# Nanobody recognition of a Sporocytophaga TIGR04076 protein

The target was a TIGR04076 family protein from Sporocytophaga, or possibly one domain of it. The binder was a 126-residue nanobody, numbered here sequentially along its chain.

Target sequence: METTQTYLKEIFATDQGAVYQCDKEGNFLLDFAGQTSAFKFPCFFALRKRINQIDLAKMISNPDTSSDIEIICPCGSNRVFVLNTMEIIQLKDLLNGAKVMMELNSILFERLYRVAV

Starting nanobody: QVQLVESGGGLVQAGDSLRLSCAASGRTGGIYAIAWFRQAPGKEREFVAAIFLNVDGAYYADSVRGRFTISKDNAKNTVNLRMNSLKSEDTAIYYCAARAPGTGGRGWKPESMAYWGQGTQVTVSS

Predicted starting complex, target first:
């Protein structure tokens, strides 16, 4: 059965991935490292917070090679992220940039929507 | 190994509609998105539209938004591009391409695609 897909709006992209906003249900689509994941708004920002909390300096200085990998199980998704230090940096950049773009778009919408009377 | 075969190209008049199909075969479990690109004579290959296979989402180039619709048929393992309100500027060879893990990158660029079809000609006369 042929199905039409939800229209995606690109929020932010880097050389390693992209974040899209879906028209349907206010979901975000994360395309990163050749895989895609859908997130509701709170779980997307929880993932961003978790990625930003990773102590990369401690990971790099640890002699145990098993600590070169970080495993993240985000809420609202059955996908597990298994990330090396480079992927953590890349994902941090992508998610932080997307948050900035969402904030800028929200500010612009508020200014355009409100009429000075 | 993934093989992509396009079909549905042809000669049409401006304003007409045309439907392209992309059939995927082989080890398709590794691909996660299918995109259409096009190449007009003397120009570089440009992105037209893309669809994600494992989630609900489609993305379009600005030049075709509102006129073209990309869709998938999981039972037939095909991706379709319905092109409405065709213009002479839409004349090109249309290519189906697949994105796989390890080939991802920024945006929808030819170099971020792992597999390509051989193309189908679409000609729009005015």
């Amino acid at each position: 059965m042929e199905t039409t897909q939800t229209y995606l709006k690109e929020i932010f992209a880097t050389d390693q991935g992209a974040v899209y906003q879906c028209d349907k249900e206010g979901n975000f689509l994360l395309d990163f490292a050749g895989q895609t994941s859908a997130f509701k708004f709170p779980c997307f920002f929880a993932l961003r917070k978790r990625i930003n909390q990773i102590d990369l300096a401690k990971m790099i200085s640890n002699p145990d090679t098993s600590s070169d990998i970080e495993i993240i199980c985000p809420c609202g998704s059955n996908r597990v992220f298994v990330l090396n230090t480079m992927e953590i940096i890349q994902l941090k950049d992508l998610l932080n940039g997307a948050k900035v773009m969402m904030e800028l778009n929200s500010i612009l919408f508020e200014r355009l929507y409100r009429v000075a009377v | 190994q993934v093989q992509l075969v396009e079909s549905g190209g042809g000669l049409v008049q401006a304003g007409d509609s045309l439907r392209l199909s992309c059939a995927a075969s082989g080890r398709t479990g590794g691909i996660y998105a299918i995109a259409w690109f096009r190449q007009a004579p003397g120009k570089e290959r440009e992105f037209v539209a893309a669809i994600f296979l494992n989630v609900d989402g489609a993305y379009y180039a600005d030049s075709v938004r509102g006129r073209f619709t990309i869709s998938k048929d999981n039972a037939k393992n095909t991706v379709n591009l319905r092109m409405n309100s065709l213009k002479s500027e839409d004349t090109a060879i249309y290519y189906c391409a697949a994105r796989a893990p390890g080939t991802g990158g920024r945006g929808w660029k030819p170099e971020s695609m792992a597999y390509w079809g051989q193309g189908t000609q679409v000609t729009v006369s005015s």

The site lay near the target's N-terminus. Strands supplied nonpolar and polar side chains, including L8, Y20, L29, D31 and T36, and loops added Q5 to Y7, D15, Q16 and G34. All structures and binding outcomes described here came from computational prediction, not from measurement. Each design was built on, and compared with, the best sequence up to that point, called the parent sequence.

## 1. R106Q

In CDR3, R106 rested against the target's A13 and T14 and shared a backbone hydrogen bond with D15. With glutamine in its place, the design was predicted to bind about as well as the parent sequence, which was retained. Q106 touched only D15, suggesting that the arginine's other contacts contributed little.

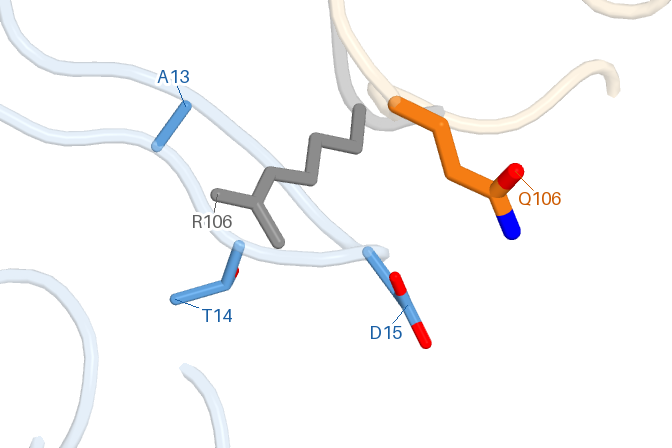
R106Q beside target residues A13, T14 and D15, with the old side chain gray, the new one orange and the target's residues blue. Here and below, any dashes link polar atoms that lie close in one sampled model; the text counts only contacts that most of the models share.

## 2. G57T

The backbone of G57, in CDR2, hydrogen-bonded to the target's Q5. The threonine variant was predicted to bind far worse and was dropped. It could not be placed reliably on the target. Glycine takes little room and allows unusual backbone angles, and either property may have mattered here.

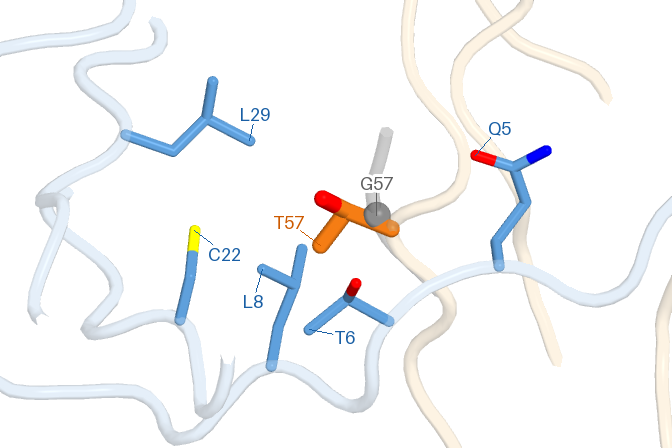
G57T laid onto the parent's pose, near target residues Q5, T6 and L8.

## 3. Y32F

Y32 in CDR1 hydrogen-bonded to the target's D31 and lay against G34 and T36. Phenylalanine kept the ring but removed the hydroxyl. Predicted binding was far worse, and the mutation was discarded. No dependable binding mode emerged, which pointed to the hydroxyl's bond with the D31 carboxylate as a likely anchor.

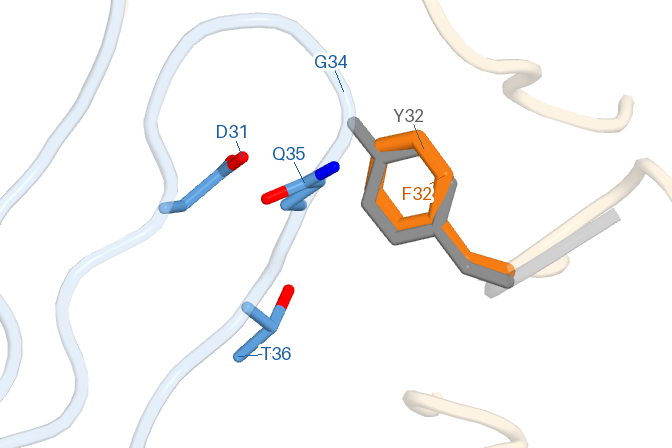
Y32F with target residues D31, G34 and T36.

## 4. D56H/A58H/R99Y

In CDR2, D56 touched the target's Q5 and hydrogen-bonded to T6, while A58 paired its backbone with T6 and L8. R99 in CDR3 formed a salt bridge with the target's D31. The design was predicted to bind far worse and was set aside, with its placement uncertain. Crowding at the backbone pairing and loss of the salt bridge were both plausible causes, but they could not be separated.

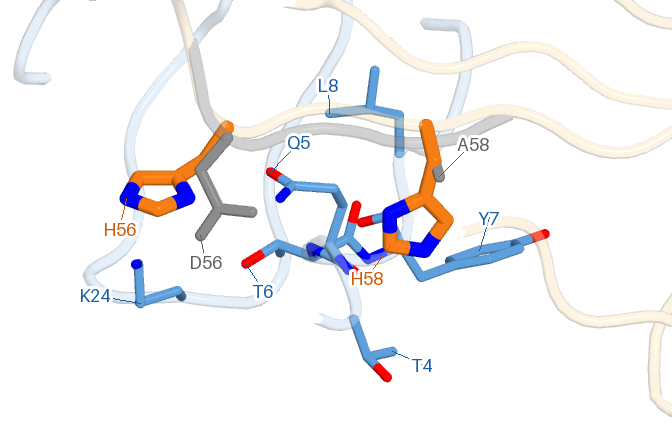
D56H/A58H laid onto the parent's pose, along target residues T4 to L8.

## 5. D56T/P101K/G105P

D56 was hydrogen-bonded to the target's T6. In CDR3, P101 lay against the target's G34, and G105 only brushed T14 and D15. This combination was predicted to bind better and became the parent sequence.

T56 still touched T6, without hydrogen bonds, and K101 hardly reached G34. P105, however, settled against the target's Q16, G17 and D31, with a backbone hydrogen bond to Q16. The binder's T103 gained a backbone bond to G34, while its F52 lost contact with L29. A stiffer, better-seated CDR3 may have explained the gain, although no single mutation could be credited.

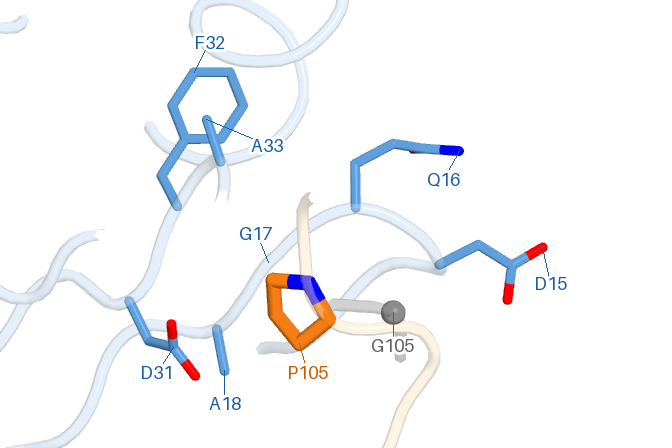
G105P among target residues Q16, G17 and D31.

## 6. A58T

A58 bound the target's T6 and L8 through main-chain hydrogen bonds, as neighboring β-strands do. Threonine at this position was predicted to bind worse, so alanine stayed. T58 preserved the pairing, touched Q5 and added a hydrogen bond to the T6 backbone. These contacts did not explain the decline, though a larger side chain may have fitted poorly between such closely apposed chains.

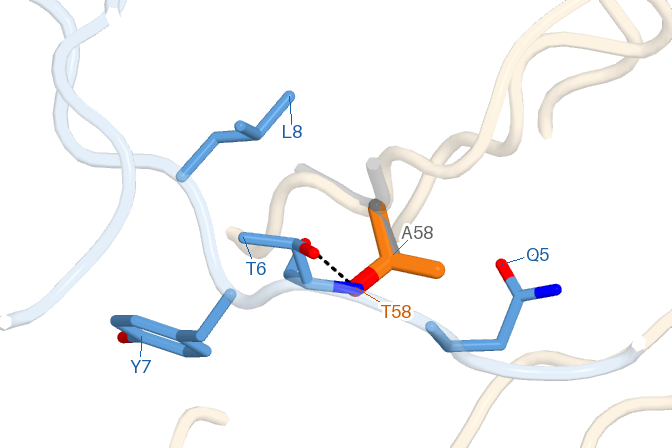
A58T alongside target residues Q5 to L8.

## 7. F52W/G104P/R106L

F52 in CDR2 sat against the target's L8, Y20, D31 and T36. In CDR3, G104 grazed the target's D15, Q16, A33 and G34, and R106 now only skimmed D15. Predicted binding was essentially unchanged, and the parent sequence stood. W52 reached L29 and hydrogen-bonded to D31, P104 stayed peripheral, and L106 made a backbone bond to D15. The mutations could have been individually neutral or could have offset one another.

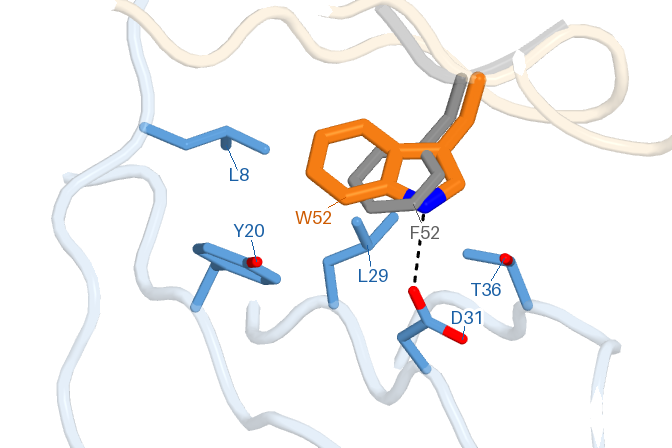
F52W with target residues L8, Y20, L29, D31 and T36.

## 8. F52W

Here only F52 was changed, on the same patch of target L8, Y20, D31 and T36. The design was predicted to bind worse and was not kept. W52 again reached L29, and it hydrogen-bonded to both D31 and T36, so lost contacts were not the explanation. The larger indole may have suited the patch less well, a cost that the accompanying mutations perhaps masked in design 7.

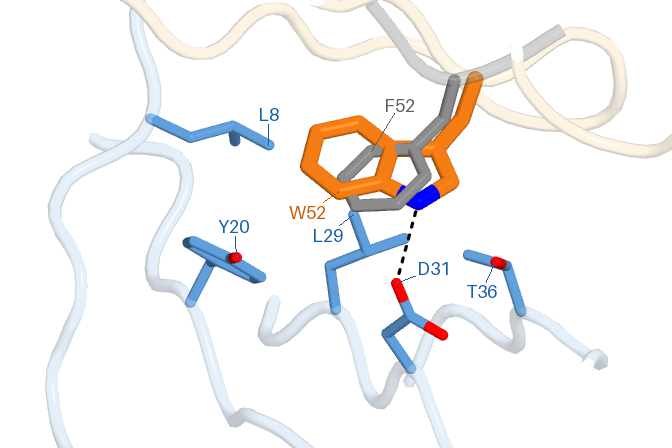
The single mutation F52W against target residues L8, Y20, L29, D31 and T36.

## 9. V55I/A100R/G102F

V55 in CDR2 contacted the target's L29 and T36. In CDR3, A100 lightly touched the target's G34, and G102 brushed A33 and G34. Together the three mutations were predicted to bind worse, and none was carried forward. I55 kept valine's partners, R100 found no lasting contact, and F102 lay against Q35 with a backbone bond to G34. Added bulk may have disturbed CDR3, but the contacts identified no culprit.

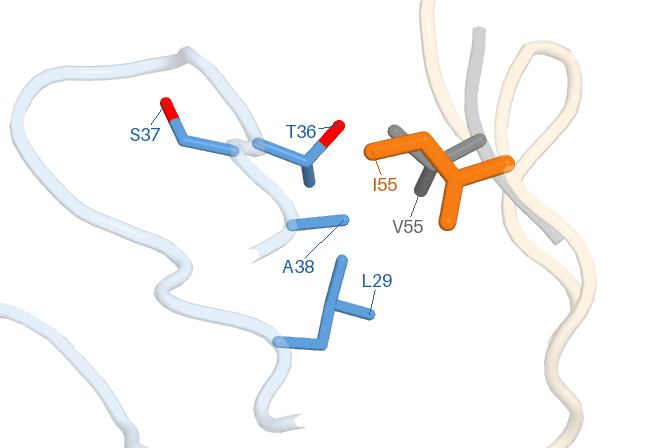
V55I next to target residues L29 and T36.

## 10. T56D/A58T/G104P

T56 touched the target's T6, A58 paired with T6 and L8, and G104 skirted the target's D15 and G34 loops. Predicted binding fell below that of the parent sequence, which remained in place. The restored D56 did not recover its original hydrogen bonds, P104 only grazed D15, and the binder's T103 lost its bond to G34. T58 behaved as in design 6, where it had been unfavorable alone, making it a likely contributor.

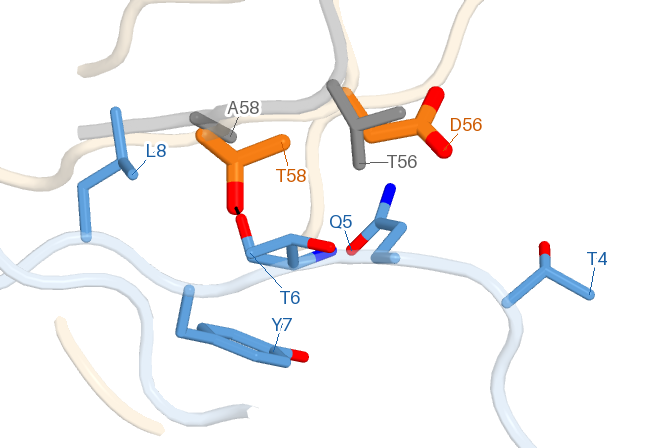
T56D/A58T along target residues T4 to L8.

## 11. G57K

This mutation put a long, charged side chain on G57, whose backbone bonded to the target's Q5. The design was predicted to bind worse and was rejected. K57 reached the target's L8 and C22, but the Q5 bond disappeared, as did the bond from the binder's T103 to G34. Since threonine had also been unfavorable, the position probably depended on glycine's small size or backbone freedom.

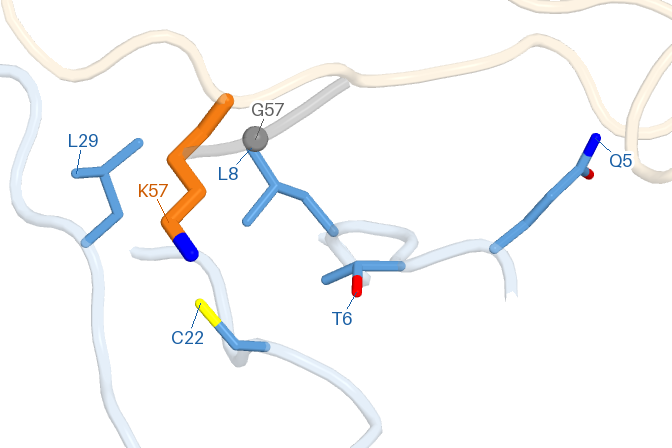
G57K near target residues Q5, L8 and C22.

## 12. Y59F

Y59 in CDR2 lay against the target's E10 and Y20. Removing its hydroxyl gave worse predicted binding, and tyrosine was retained. F59 touched the same residues, so the contacts left the result unexplained. A polar ring tip may simply have been a better neighbor for the E10 carboxylate.

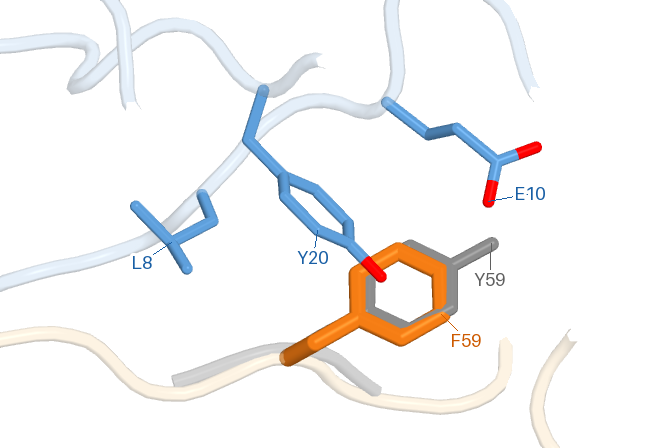
Y59F with target residues L8, E10 and Y20.

## 13. R106Y

Tyrosine replaced R106, which made only glancing contact with the target's D15. The design was predicted to bind much like the parent sequence and did not replace it. Y106 spread across the target's Q16, G17, A18 and D31 and hydrogen-bonded to Y20 and the D15 backbone. Meanwhile, the binder's Y32 lost its hold on D31, and T103 its bond to G34. The new contacts apparently displaced old ones without net benefit.

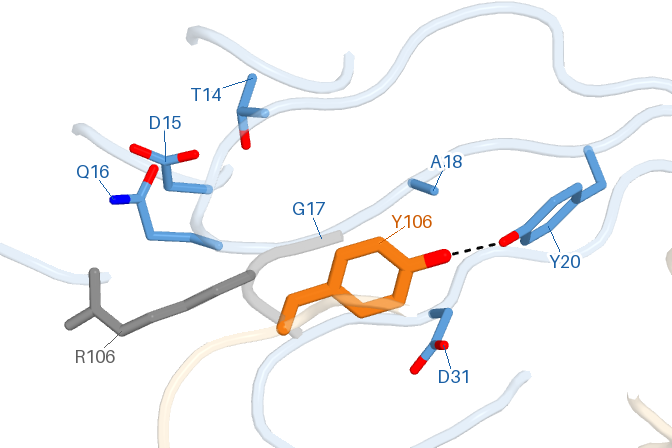
R106Y with target residues D15 to A18, Y20 and D31.

## 14. A58R

Arginine was introduced at A58, within the backbone pairing with the target's T6 and L8. Binding was predicted to be far worse, and the design was abandoned. It had no well-defined position on the target. Alongside the threonine and histidine variants, this suggested that the pairing left room for only a small side chain.

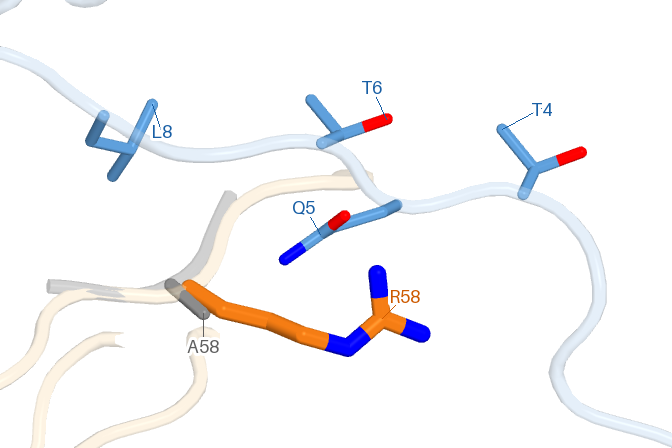
A58R laid onto the parent's pose, beside target residues Q5, T6 and L8.

## 15. Y32W

Y32 hydrogen-bonded to the target's D31 and also contacted G34 and T36. The tryptophan variant was predicted to bind worse, leaving the parent sequence unchanged. W32 lay along G34, Q35 and T36 and hydrogen-bonded to T36 instead of D31. The binder's F52, T103 and P105 also lost contacts. As with phenylalanine, an aromatic ring seemed insufficient without a hydroxyl directed at D31.

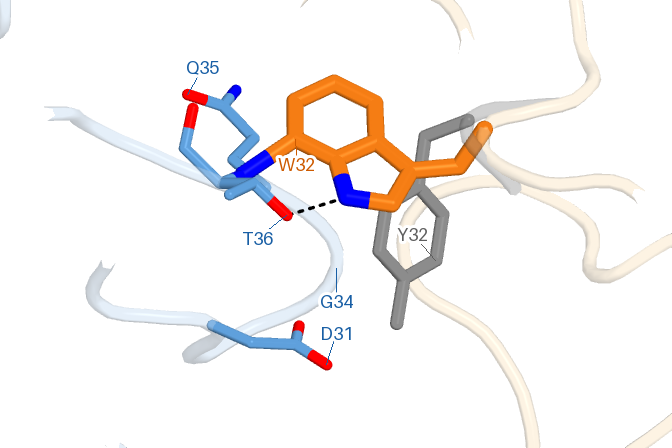
Y32W with target residues D31, G34, Q35 and T36.

## 16. G104P

G104, which loosely touched the target's D15, Q16, A33 and G34, was now mutated alone. The design was predicted to bind better and became the parent sequence. P104 merely grazed D15 and Q16, so direct contact did not account for the gain. Proline may have restrained the glycine-rich CDR3 in a useful shape, a benefit presumably offset by other mutations in designs 7 and 10.

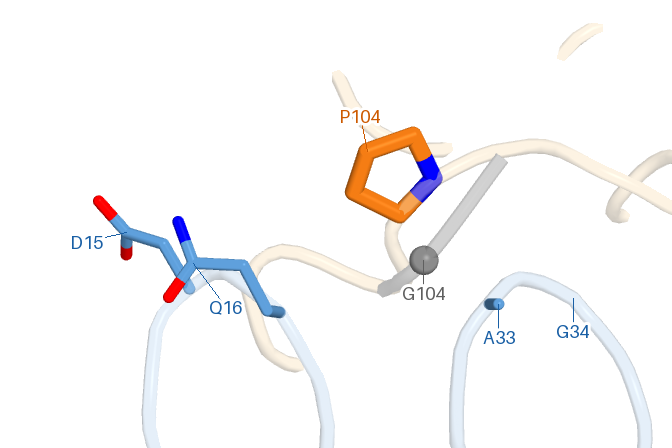
G104P near target residues D15, Q16, A33 and G34.

## 17. G107K

G107 in CDR3 made only faint contact with the target's T14. With lysine there, the design was predicted to bind better, and it was adopted. K107 lay against the target's A13 and T14, and the binder's Y32 gained contact with Q35. No salt bridge appeared, so the benefit probably came from lysine's hydrocarbon stem covering surface that glycine could not.

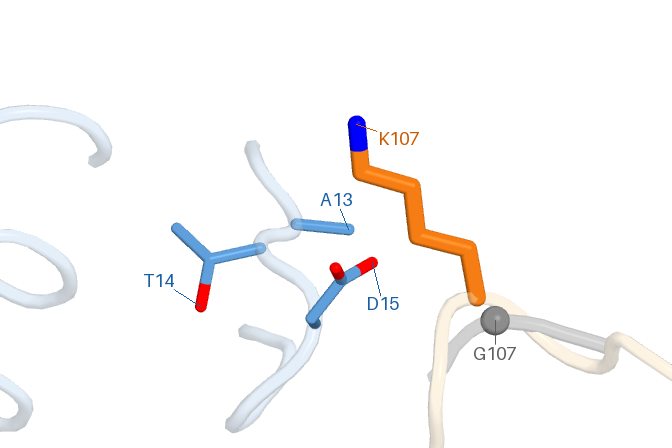
G107K beside target residues A13, T14 and D15.

## The resulting complex

The best design overall was design 17, carrying D56T/P101K/G104P/G105P/G107K. It was predicted to bind far better than the starting nanobody, although the modelled interface was only moderately certain.

Final sequence: QVQLVESGGGLVQAGDSLRLSCAASGRTGGIYAIAWFRQAPGKEREFVAAIFLNVTGAYYADSVRGRFTISKDNAKNTVNLRMNSLKSEDTAIYYCAARAKGTPPRKWKPESMAYWGQGTQVTVSS

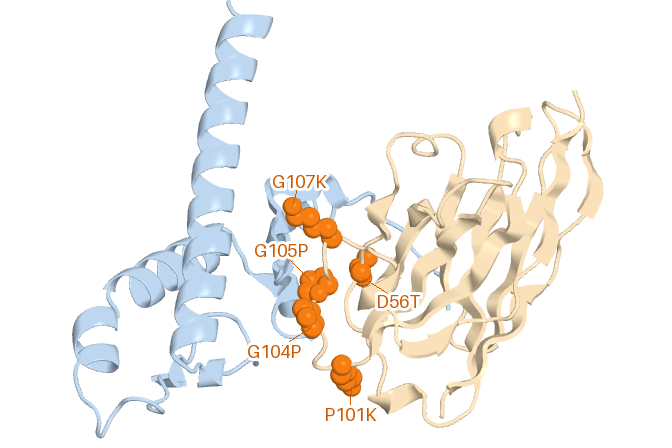
The whole final complex, with the target pale blue, the binder pale orange and the side chains that differ from the start shown as orange spheres.

## What the predictions favored

The predictions favored a binder that met the target's D31 with a tyrosine hydroxyl from position 32. The binder's R99 also formed a salt bridge there, and its W108 hydrogen-bonded to the target's Y20, but neither was tested alone. In CDR2, glycine at 57 and alanine at 58 suited the close approach to the target's Q5 to L8 backbone. Phenylalanine was preferred to tryptophan at 52, over the target's L8 and Y20. Tyrosine was preferred at 59, where it hydrogen-bonded to the target's E10 in the final model.

The gains centered on CDR3: proline at 104, proline at 105 as part of a combined change, and lysine at 107 against the target's A13 and T14. Position 106 tolerated varied side chains. The changes to avoid were added bulk at 52, 57 or 58 and loss of the tyrosine at 32 or 59. Extra contacts alone were a poor guide to predicted binding.